# Fitting a nanobody to LYR motif-containing protein 2

A lone tryptophan sits on a helix of LYR motif-containing protein 2 from Bdelloidea, its broad ring flanked by acidic residues. This tutorial follows a nanobody modelled against that site. All structures and binding effects here are computed rather than measured, so they may be mistaken.

Target sequence: MNQLSLKHFIVRSQVVALYRDIMRTLLKIDDQDYRKEMREWARTEFNRCRKLTDLGEIRTQVALGRRHLNELKLTMQMAS

Starting nanobody: QVQLVESGGGSVQAGGSLRLSCAASGYSASSYTTGWFRQAPGKEREGVAALNGVLGKTYYADSVKGRFTVSLDNAKNTVYLQMNSLKPEDTALYYCAAIDFPPHKPLRPSEYDYWGQGTQVTVSA

Folding the sequences together gives this model.
């Protein structure tokens, strides 16, 4: 197993894990219309990220997605 | 560094048209939601239109539906507000605003993180 293949596998696994965490969090949104929009948005971003080939750009998108997830969780906690 | 610069404001007679531009720098407008807001003297800032750059979804205040259209030119990284059939009550300072996350209430000013400095639109009777 070469080093580039392993690094790409690890980073792509992080994308899948992030998508799963985002979708699980979105299920908790009470507003049905907003939940549907957010799920569509998240799916669109995930599919775009899957097509990226540059490792640095993929890592950047994962980090950005983690920040968005944290902000969503905080917003939901404050609104409840 | 995220920056938004509005342009295209001016004076026009009732029934006329103007196109406002929101030139974005430091981010891709196709990855953000852009909102257009306006504030007349003595009034609170109100949402006019918004565009989710990722999904292409648009939102309009009832007072402007059918008259205003928001769009994105990805090549120029610029969001436009086409304003047709202008009325004196459309007179205001117009702002664009942006956020990198789909807002729950796209026409609410408090949902947005980044703001331009505004461009004046004056519609004479």
């Amino acid at each position: 197993m070469n080093q580039l293949s392993l690094k790409h596998f690890i980073v792509r696994s992080q994308v899948v894990a992030l998508y799963r965490d985002i979708m699980r969090t979105l299920l908790k949104i009470d507003d049905q219309d907003y939940r549907k929009e957010m799920r569509e948005w998240a799916r669109t971003e995930f599919n775009r990220c899957r097509k990226l080939t540059d490792l640095g750009e993929i890592r950047t998108q994962v980090a950005l997605g983690r920040r968005h997830l944290n902000e969503l969780k905080l917003t939901m906690q404050m609104a409840s | 560094q995220v920056q938004l610069v509005e342009s295209g404001g001016g004076s026009v007679q009732a029934g006329g048209s103007l196109r406002l531009s929101c030139a974005a720098s430091g981010y891709s407008a196709s990855s953000y939601t852009t909102g257009w807001f306006r504030q007349a003297p003595g009034k609170e800032r109100e949402g006019v239109a918004a565009l989710n750059g990722v999904l292409g979804k648009t939102y309009y205040a009832d007072s402007v539906k059918g008259r205003f259209t928001v769009s994105l030119d990805n090549a120029k990284n610029t969001v436009y507000l086409q304003m047709n059939s202008l009325k004196p009550e459309d007179t205001a300072l117009y702002y664009c605003a942006a956020i990198d996350f789909p807002p729950h209430k796209p026409l609410r000013p408090s949902e947005y993180d980044y703001w331009g400095q505004g461009t004046q639109v004056t519609v004479s009777a």

Numbering is sequential along each chain and follows no antibody scheme. The target's tryptophan, Trp41, meets two binding loops of the nanobody: CDR2 through Val54 and Leu55, and CDR3 through Phe101 and Pro102. Each round makes a mutation in the baseline, the best design so far, and is judged against it.

## CDR2 and the tryptophan's helix

Round 1. What happens when L55V shortens a hydrophobic side chain in CDR2?

Result: The mutant is predicted to bind more tightly and becomes the baseline. Val55 rests against the target's Glu40 and Trp41, as leucine does, and the binder's Lys57 now reaches the target's Glu37. The more compact side chain may help the loop settle against the helix.

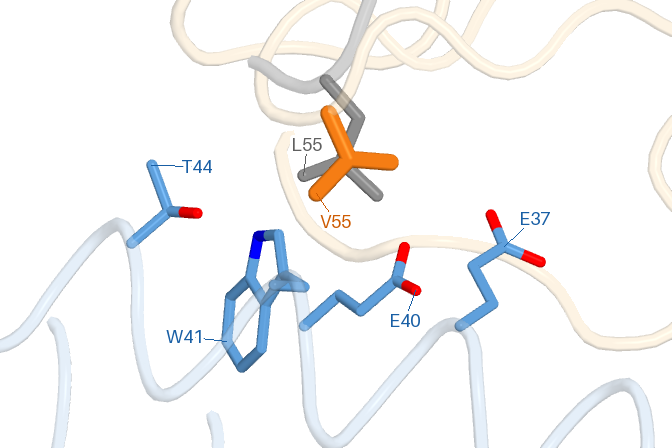
L55V, with the old side chain in gray, the new one in orange, and the target's Glu37, Glu40, Trp41 and Thr44 in blue. Dashes in these pictures mark polar contacts in a single prediction; only those that persist from model to model count as bonds in the text.

Round 2. What follows when Y59F removes a hydroxyl from CDR2?

Result: Predicted binding is much weaker, so Tyr59 stays. Tyrosine forms a hydrogen bond with the target's Glu37, which phenylalanine cannot do. That is a plausible cause, though the mutant has no reliable modelled placement to inspect.

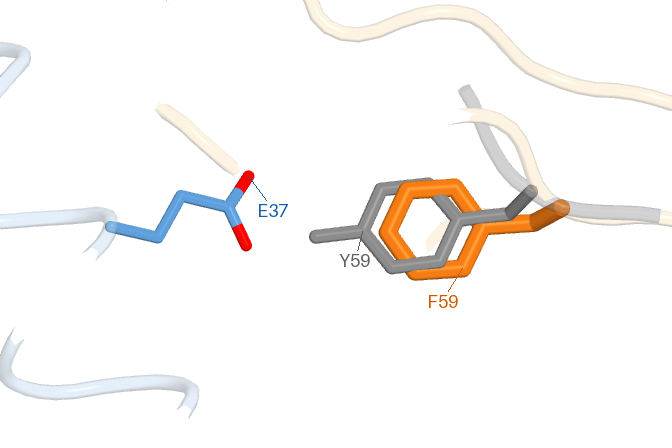
Y59F beside the target's Glu37.

## CDR3 and the target's histidine

Round 3. How does D100E, which lengthens an acidic side chain in CDR3, fare?

Result: It is predicted to bind more weakly and is dropped. Asp100 hydrogen-bonds to the target's His68 through both backbone and side chain, whereas glutamate only leans against it. The extra carbon probably spoils the bonding geometry.

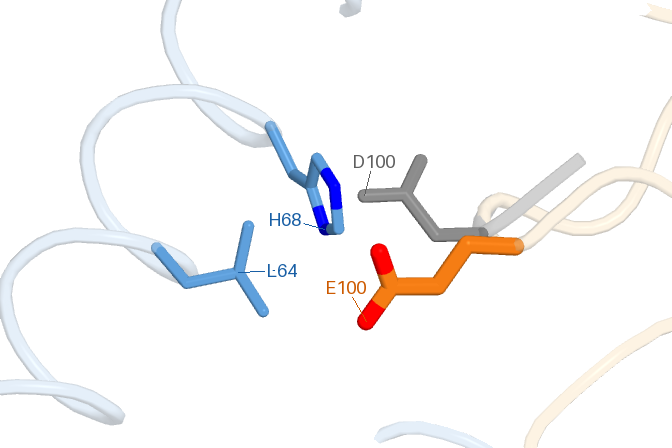
D100E with the target's Leu64 and His68.

## CDR2 beside the glutamates

Round 4. What does V55I do by adding a carbon to this branched side chain?

Result: Predicted binding is about the same, and Val55 stays. Isoleucine keeps the contacts with the target's Glu40 and Trp41 and also touches Glu37, while the binder's Asp100 loses its backbone hydrogen bond to the target's His68. Gain and loss may cancel.

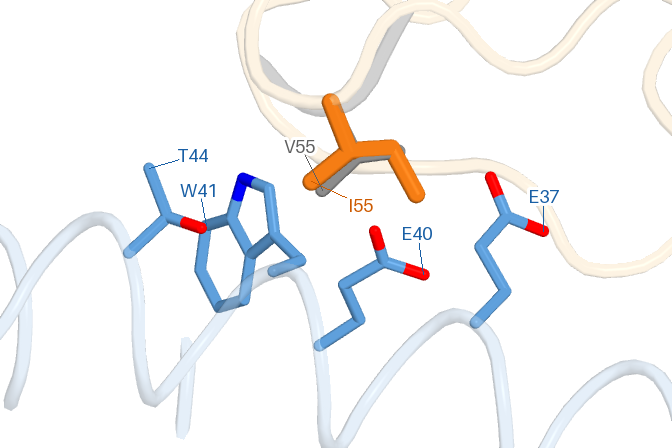
V55I among the target's Glu37, Glu40, Trp41 and Thr44.

Round 5. And if V55S makes the same position small and polar?

Result: This design is predicted to bind far more weakly and is discarded. It yields no trustworthy arrangement on the target. Serine presumably lacks the nonpolar surface that valine lays against the target's Trp41 and Glu40.

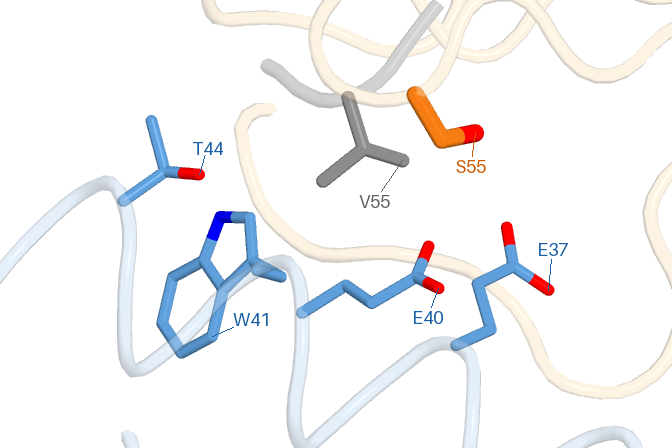
V55S with the target's Glu37, Glu40, Trp41 and Thr44.

Round 6. What comes of K57R, which trades one positive CDR2 residue for another?

Result: The prediction hardly moves, so the baseline keeps Lys57. Either side chain lies against the target's Glu37, and arginine's broader charged tip finds no new interaction.

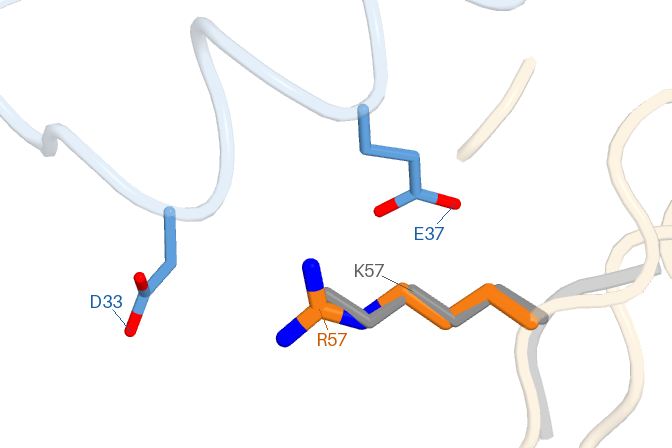
K57R near the target's Asp33 and Glu37.

## CDR3 across the helices

Round 7. How does H104R, bringing a long, positive side chain into CDR3, affect binding?

Result: Computed binding is essentially unchanged, and His104 remains. Histidine hydrogen-bonds to the target's loop residue Asp31 and touches Tyr34. Arginine keeps the Tyr34 contact, reaches the target's Thr75 and forms a salt bridge with its Asp30, apparently an even exchange for the Asp31 bond.

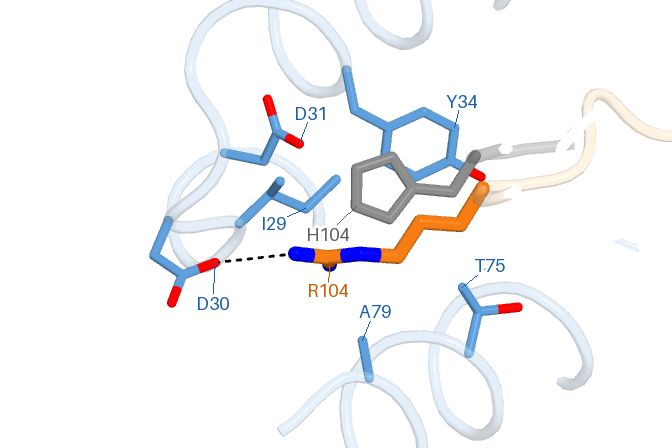
H104R with target residues including Asp30, Asp31, Tyr34 and Thr75.

Round 8. What if P102Y puts an aromatic side chain in place of a CDR3 proline?

Result: The mutant is predicted to bind much more weakly and is set aside. Pro102 nestles against the target's Met38 and Trp41, with a backbone hydrogen bond to Tyr34. Tyrosine may be too bulky, or the loop may need proline's stiffness; the mutant's placement is too uncertain to tell.

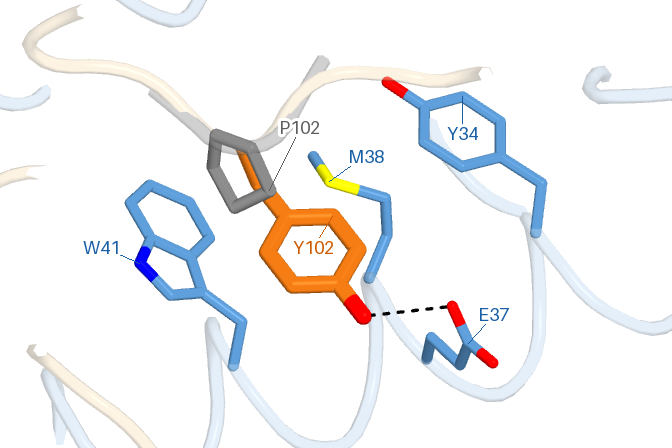
P102Y with the target's Tyr34, Glu37, Met38 and Trp41.

Round 9. Next door, what is the effect of F101T, which swaps a ring for a small polar side chain?

Result: Weaker binding is predicted, and the baseline stands. Phe101 spans the target's Met38, Trp41, His68 and Leu72, but threonine reaches only Trp41. The backbone hydrogen bond from the binder's Asp100 also disappears. Threonine seems to leave this largely nonpolar patch underfilled.

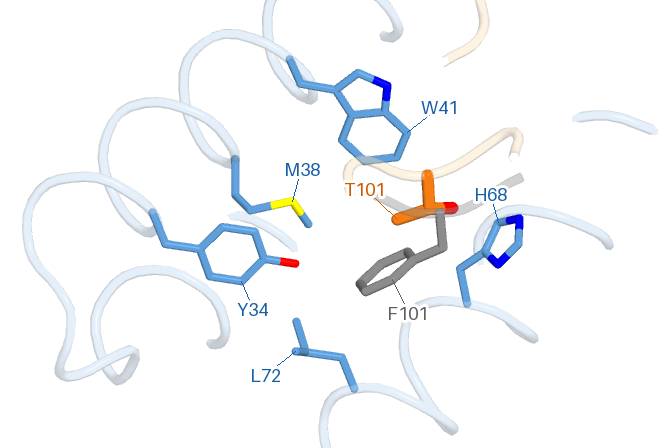
F101T facing the target's Met38, Trp41, His68 and Leu72.

Round 10. What about F101L, which replaces that ring with a branched hydrocarbon?

Result: The design is predicted to bind more tightly, making L55V+F101L the baseline. Leucine retains the target's Trp41, His68 and Leu72, gives up Met38 and adds Glu71. The binder's Asp100 again loses its backbone hydrogen bond, so that bond appears dispensable. Leucine may fit better than a flat ring, though the contacts alone do not explain the gain.

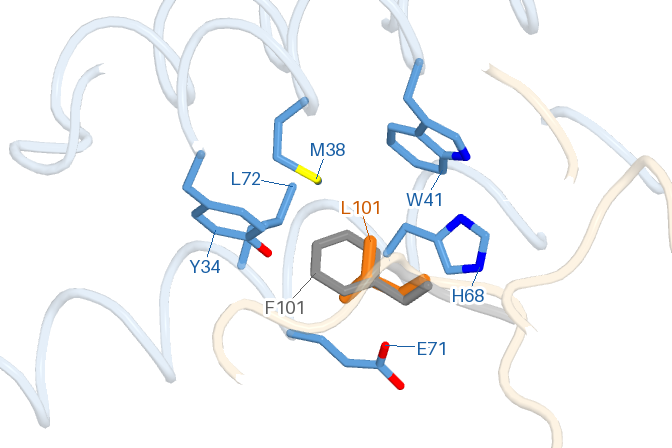
F101L facing the target's Met38, Trp41, His68, Glu71 and Leu72.

## The surfaces around the tryptophan

Round 11. How does Y59F behave with Leu101 in place?

Result: It is predicted to bind more weakly, and tyrosine is retained. Phenylalanine merely grazes the target's Glu37 where tyrosine makes a hydrogen bond, and the binder's Leu101 loses touch with the target's Leu72. The penalty is smaller than in round 2, but both rounds point to a useful hydroxyl.

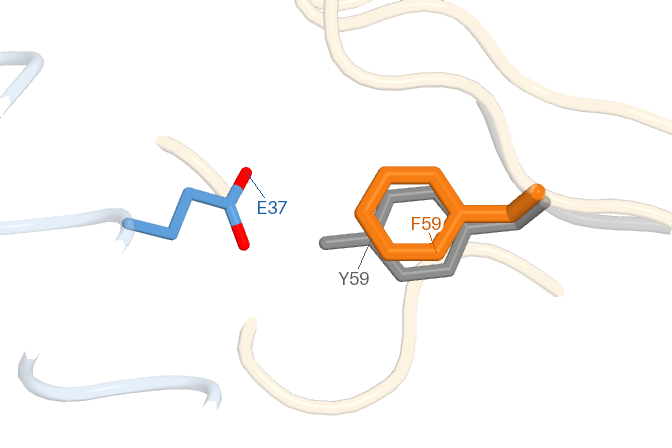
Y59F next to the target's Glu37.

Round 12. Where does L101S, a change to a very small polar residue, lead?

Result: Predicted binding falls sharply, so Leu101 stays. Serine still meets the target's Trp41 and His68 but no longer reaches Glu71 or Leu72. Together with threonine, it suggests that this position needs hydrophobic bulk to span the helices.

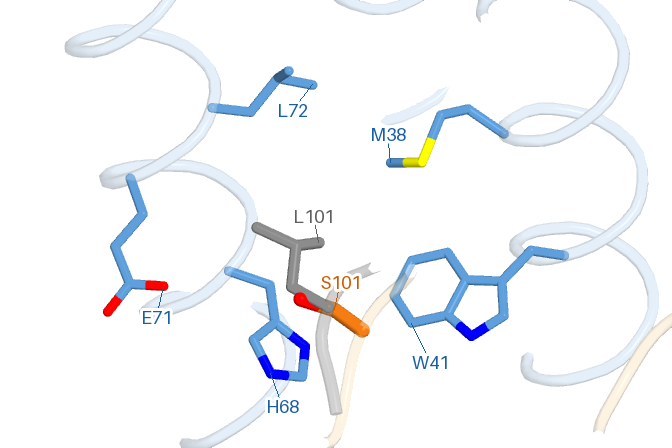
L101S with the target's Trp41, His68, Glu71 and Leu72.

Round 13. What happens when V54P introduces a proline into CDR2?

Result: The mutant is predicted to bind more weakly and is not kept. Proline touches the target's Trp41 and Thr44 just as valine does, but the binder's Lys57 parts from the target's Glu37. Proline's restricted backbone may shift the rest of the loop.

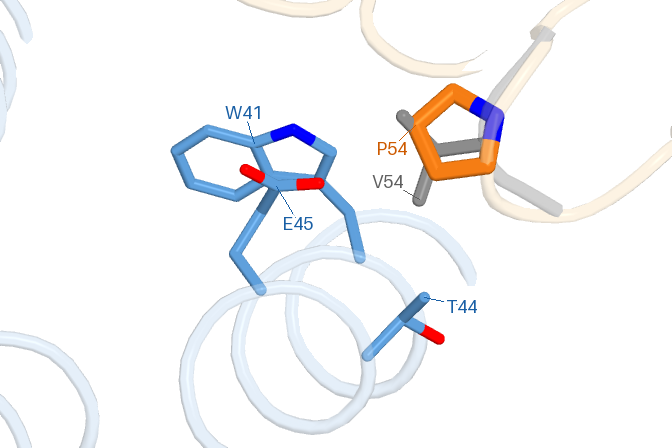
V54P beside the target's Trp41, Thr44 and Glu45.

Round 14. What does V55L, restoring the starting residue, do in this baseline?

Result: Binding is predicted to weaken, so Val55 is carried forward. Both residues contact the target's Glu40 and Trp41, and the differences lie elsewhere. The target's Glu37 loses a hydrogen bond with the binder's Asn52 and its contact with Lys57. The binder's Val54 gains the target's Glu45, but its Asp100 comes near the similarly charged Glu71 of the target. Leucine may nudge the whole nanobody into a less favorable position.

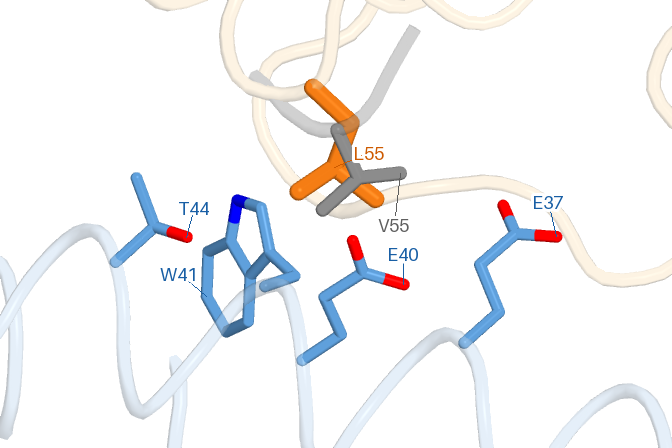
V55L among the target's Glu37, Glu40, Trp41 and Thr44.

## Polar contacts of both loops

Round 15. How does N52R, which places a long, positive residue in CDR2, turn out?

Result: It is predicted to bind far more weakly, and Asn52 stays. Asparagine hydrogen-bonds to the target's Glu37. Although arginine's charge complements that acid, the mutant cannot be placed with confidence. There may be too little room for so large a side chain.

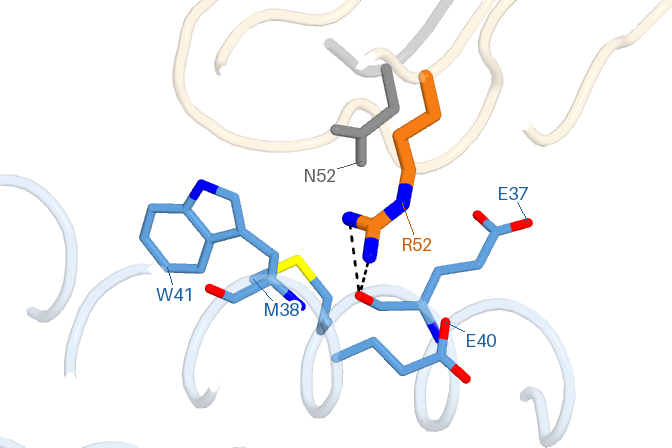
N52R with the target's Glu37, Met38, Glu40 and Trp41.

Round 16. What if Y59H supplies a smaller, nitrogen-containing ring?

Result: Predicted binding holds about level, and the baseline keeps Tyr59. Histidine preserves the hydrogen bond to the target's Glu37. Set beside phenylalanine, this suggests that the bond matters more than the ring carrying it.

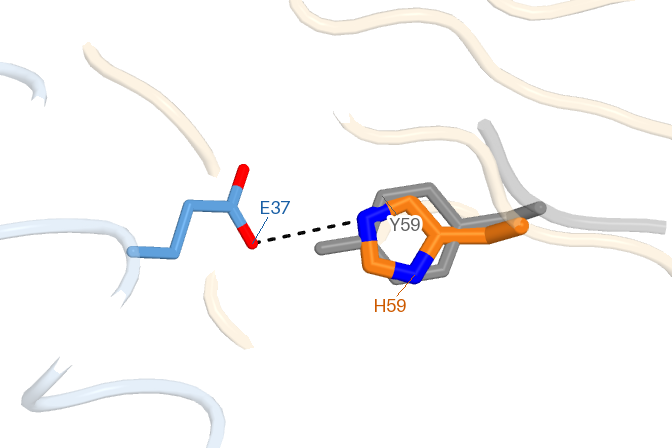
Y59H beside the target's Glu37.

Round 17. What comes of D100P, which exchanges a CDR3 acid for proline?

Result: The design is predicted to bind more weakly, so Asp100 remains. Proline still lies against the target's His68 but lacks aspartate's hydrogen bond to it. As with glutamate, touching the histidine seems a poor substitute for bonding to it.

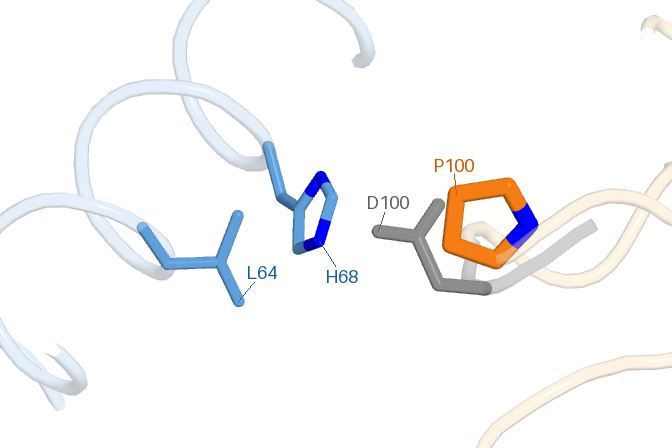
D100P with the target's Leu64 and His68.

## The whole interface

The best design overall is L55V+F101L. It is predicted to bind much more tightly than the starting nanobody, with moderate confidence in the modelled interface.

Final sequence: QVQLVESGGGSVQAGGSLRLSCAASGYSASSYTTGWFRQAPGKEREGVAALNGVVGKTYYADSVKGRFTVSLDNAKNTVYLQMNSLKPEDTALYYCAAIDLPPHKPLRPSEYDYWGQGTQVTVSA

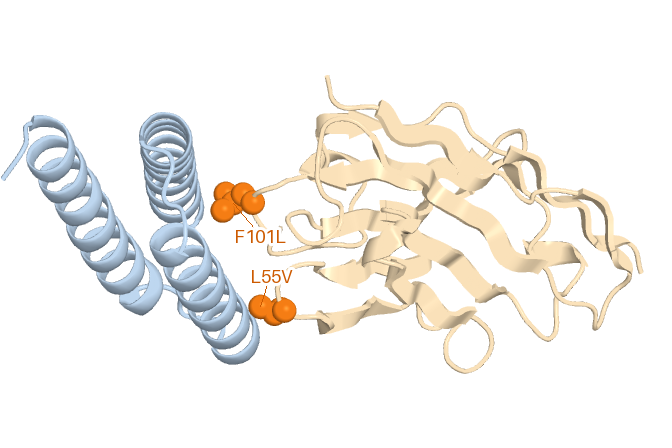
The final complex, with the target in pale blue, the binder in pale orange and the side chains changed by L55V+F101L as orange spheres.

The predictions favor a binder that surrounds the target's Trp41 with moderately sized nonpolar residues: Val54, Val55, Leu101 and Pro102. Binder position 55 does best with a hydrophobic side chain branched next to the backbone, either valine or isoleucine. At position 101, leucine is preferred to phenylalanine and extends to the target's His68, Glu71 and Leu72.

Around that core, the predictions favor well-placed hydrogen bonds. The target's Glu37 pairs with the binder's Asn52 and with tyrosine or histidine at 59, while the target's His68 pairs with the short acid Asp100. Binder positions 57 and 104 accept arginine without a predicted gain.

The changes to avoid in the binder, by these predictions, are small polar residues at 55 or 101, leucine at 55, proline at 54 or 100, glutamate at 100 and phenylalanine at 59. Bulky replacements such as arginine at 52 and tyrosine at 102 are strongly disfavored, so even on this acidic surface, fit appears to count for more than added positive charge.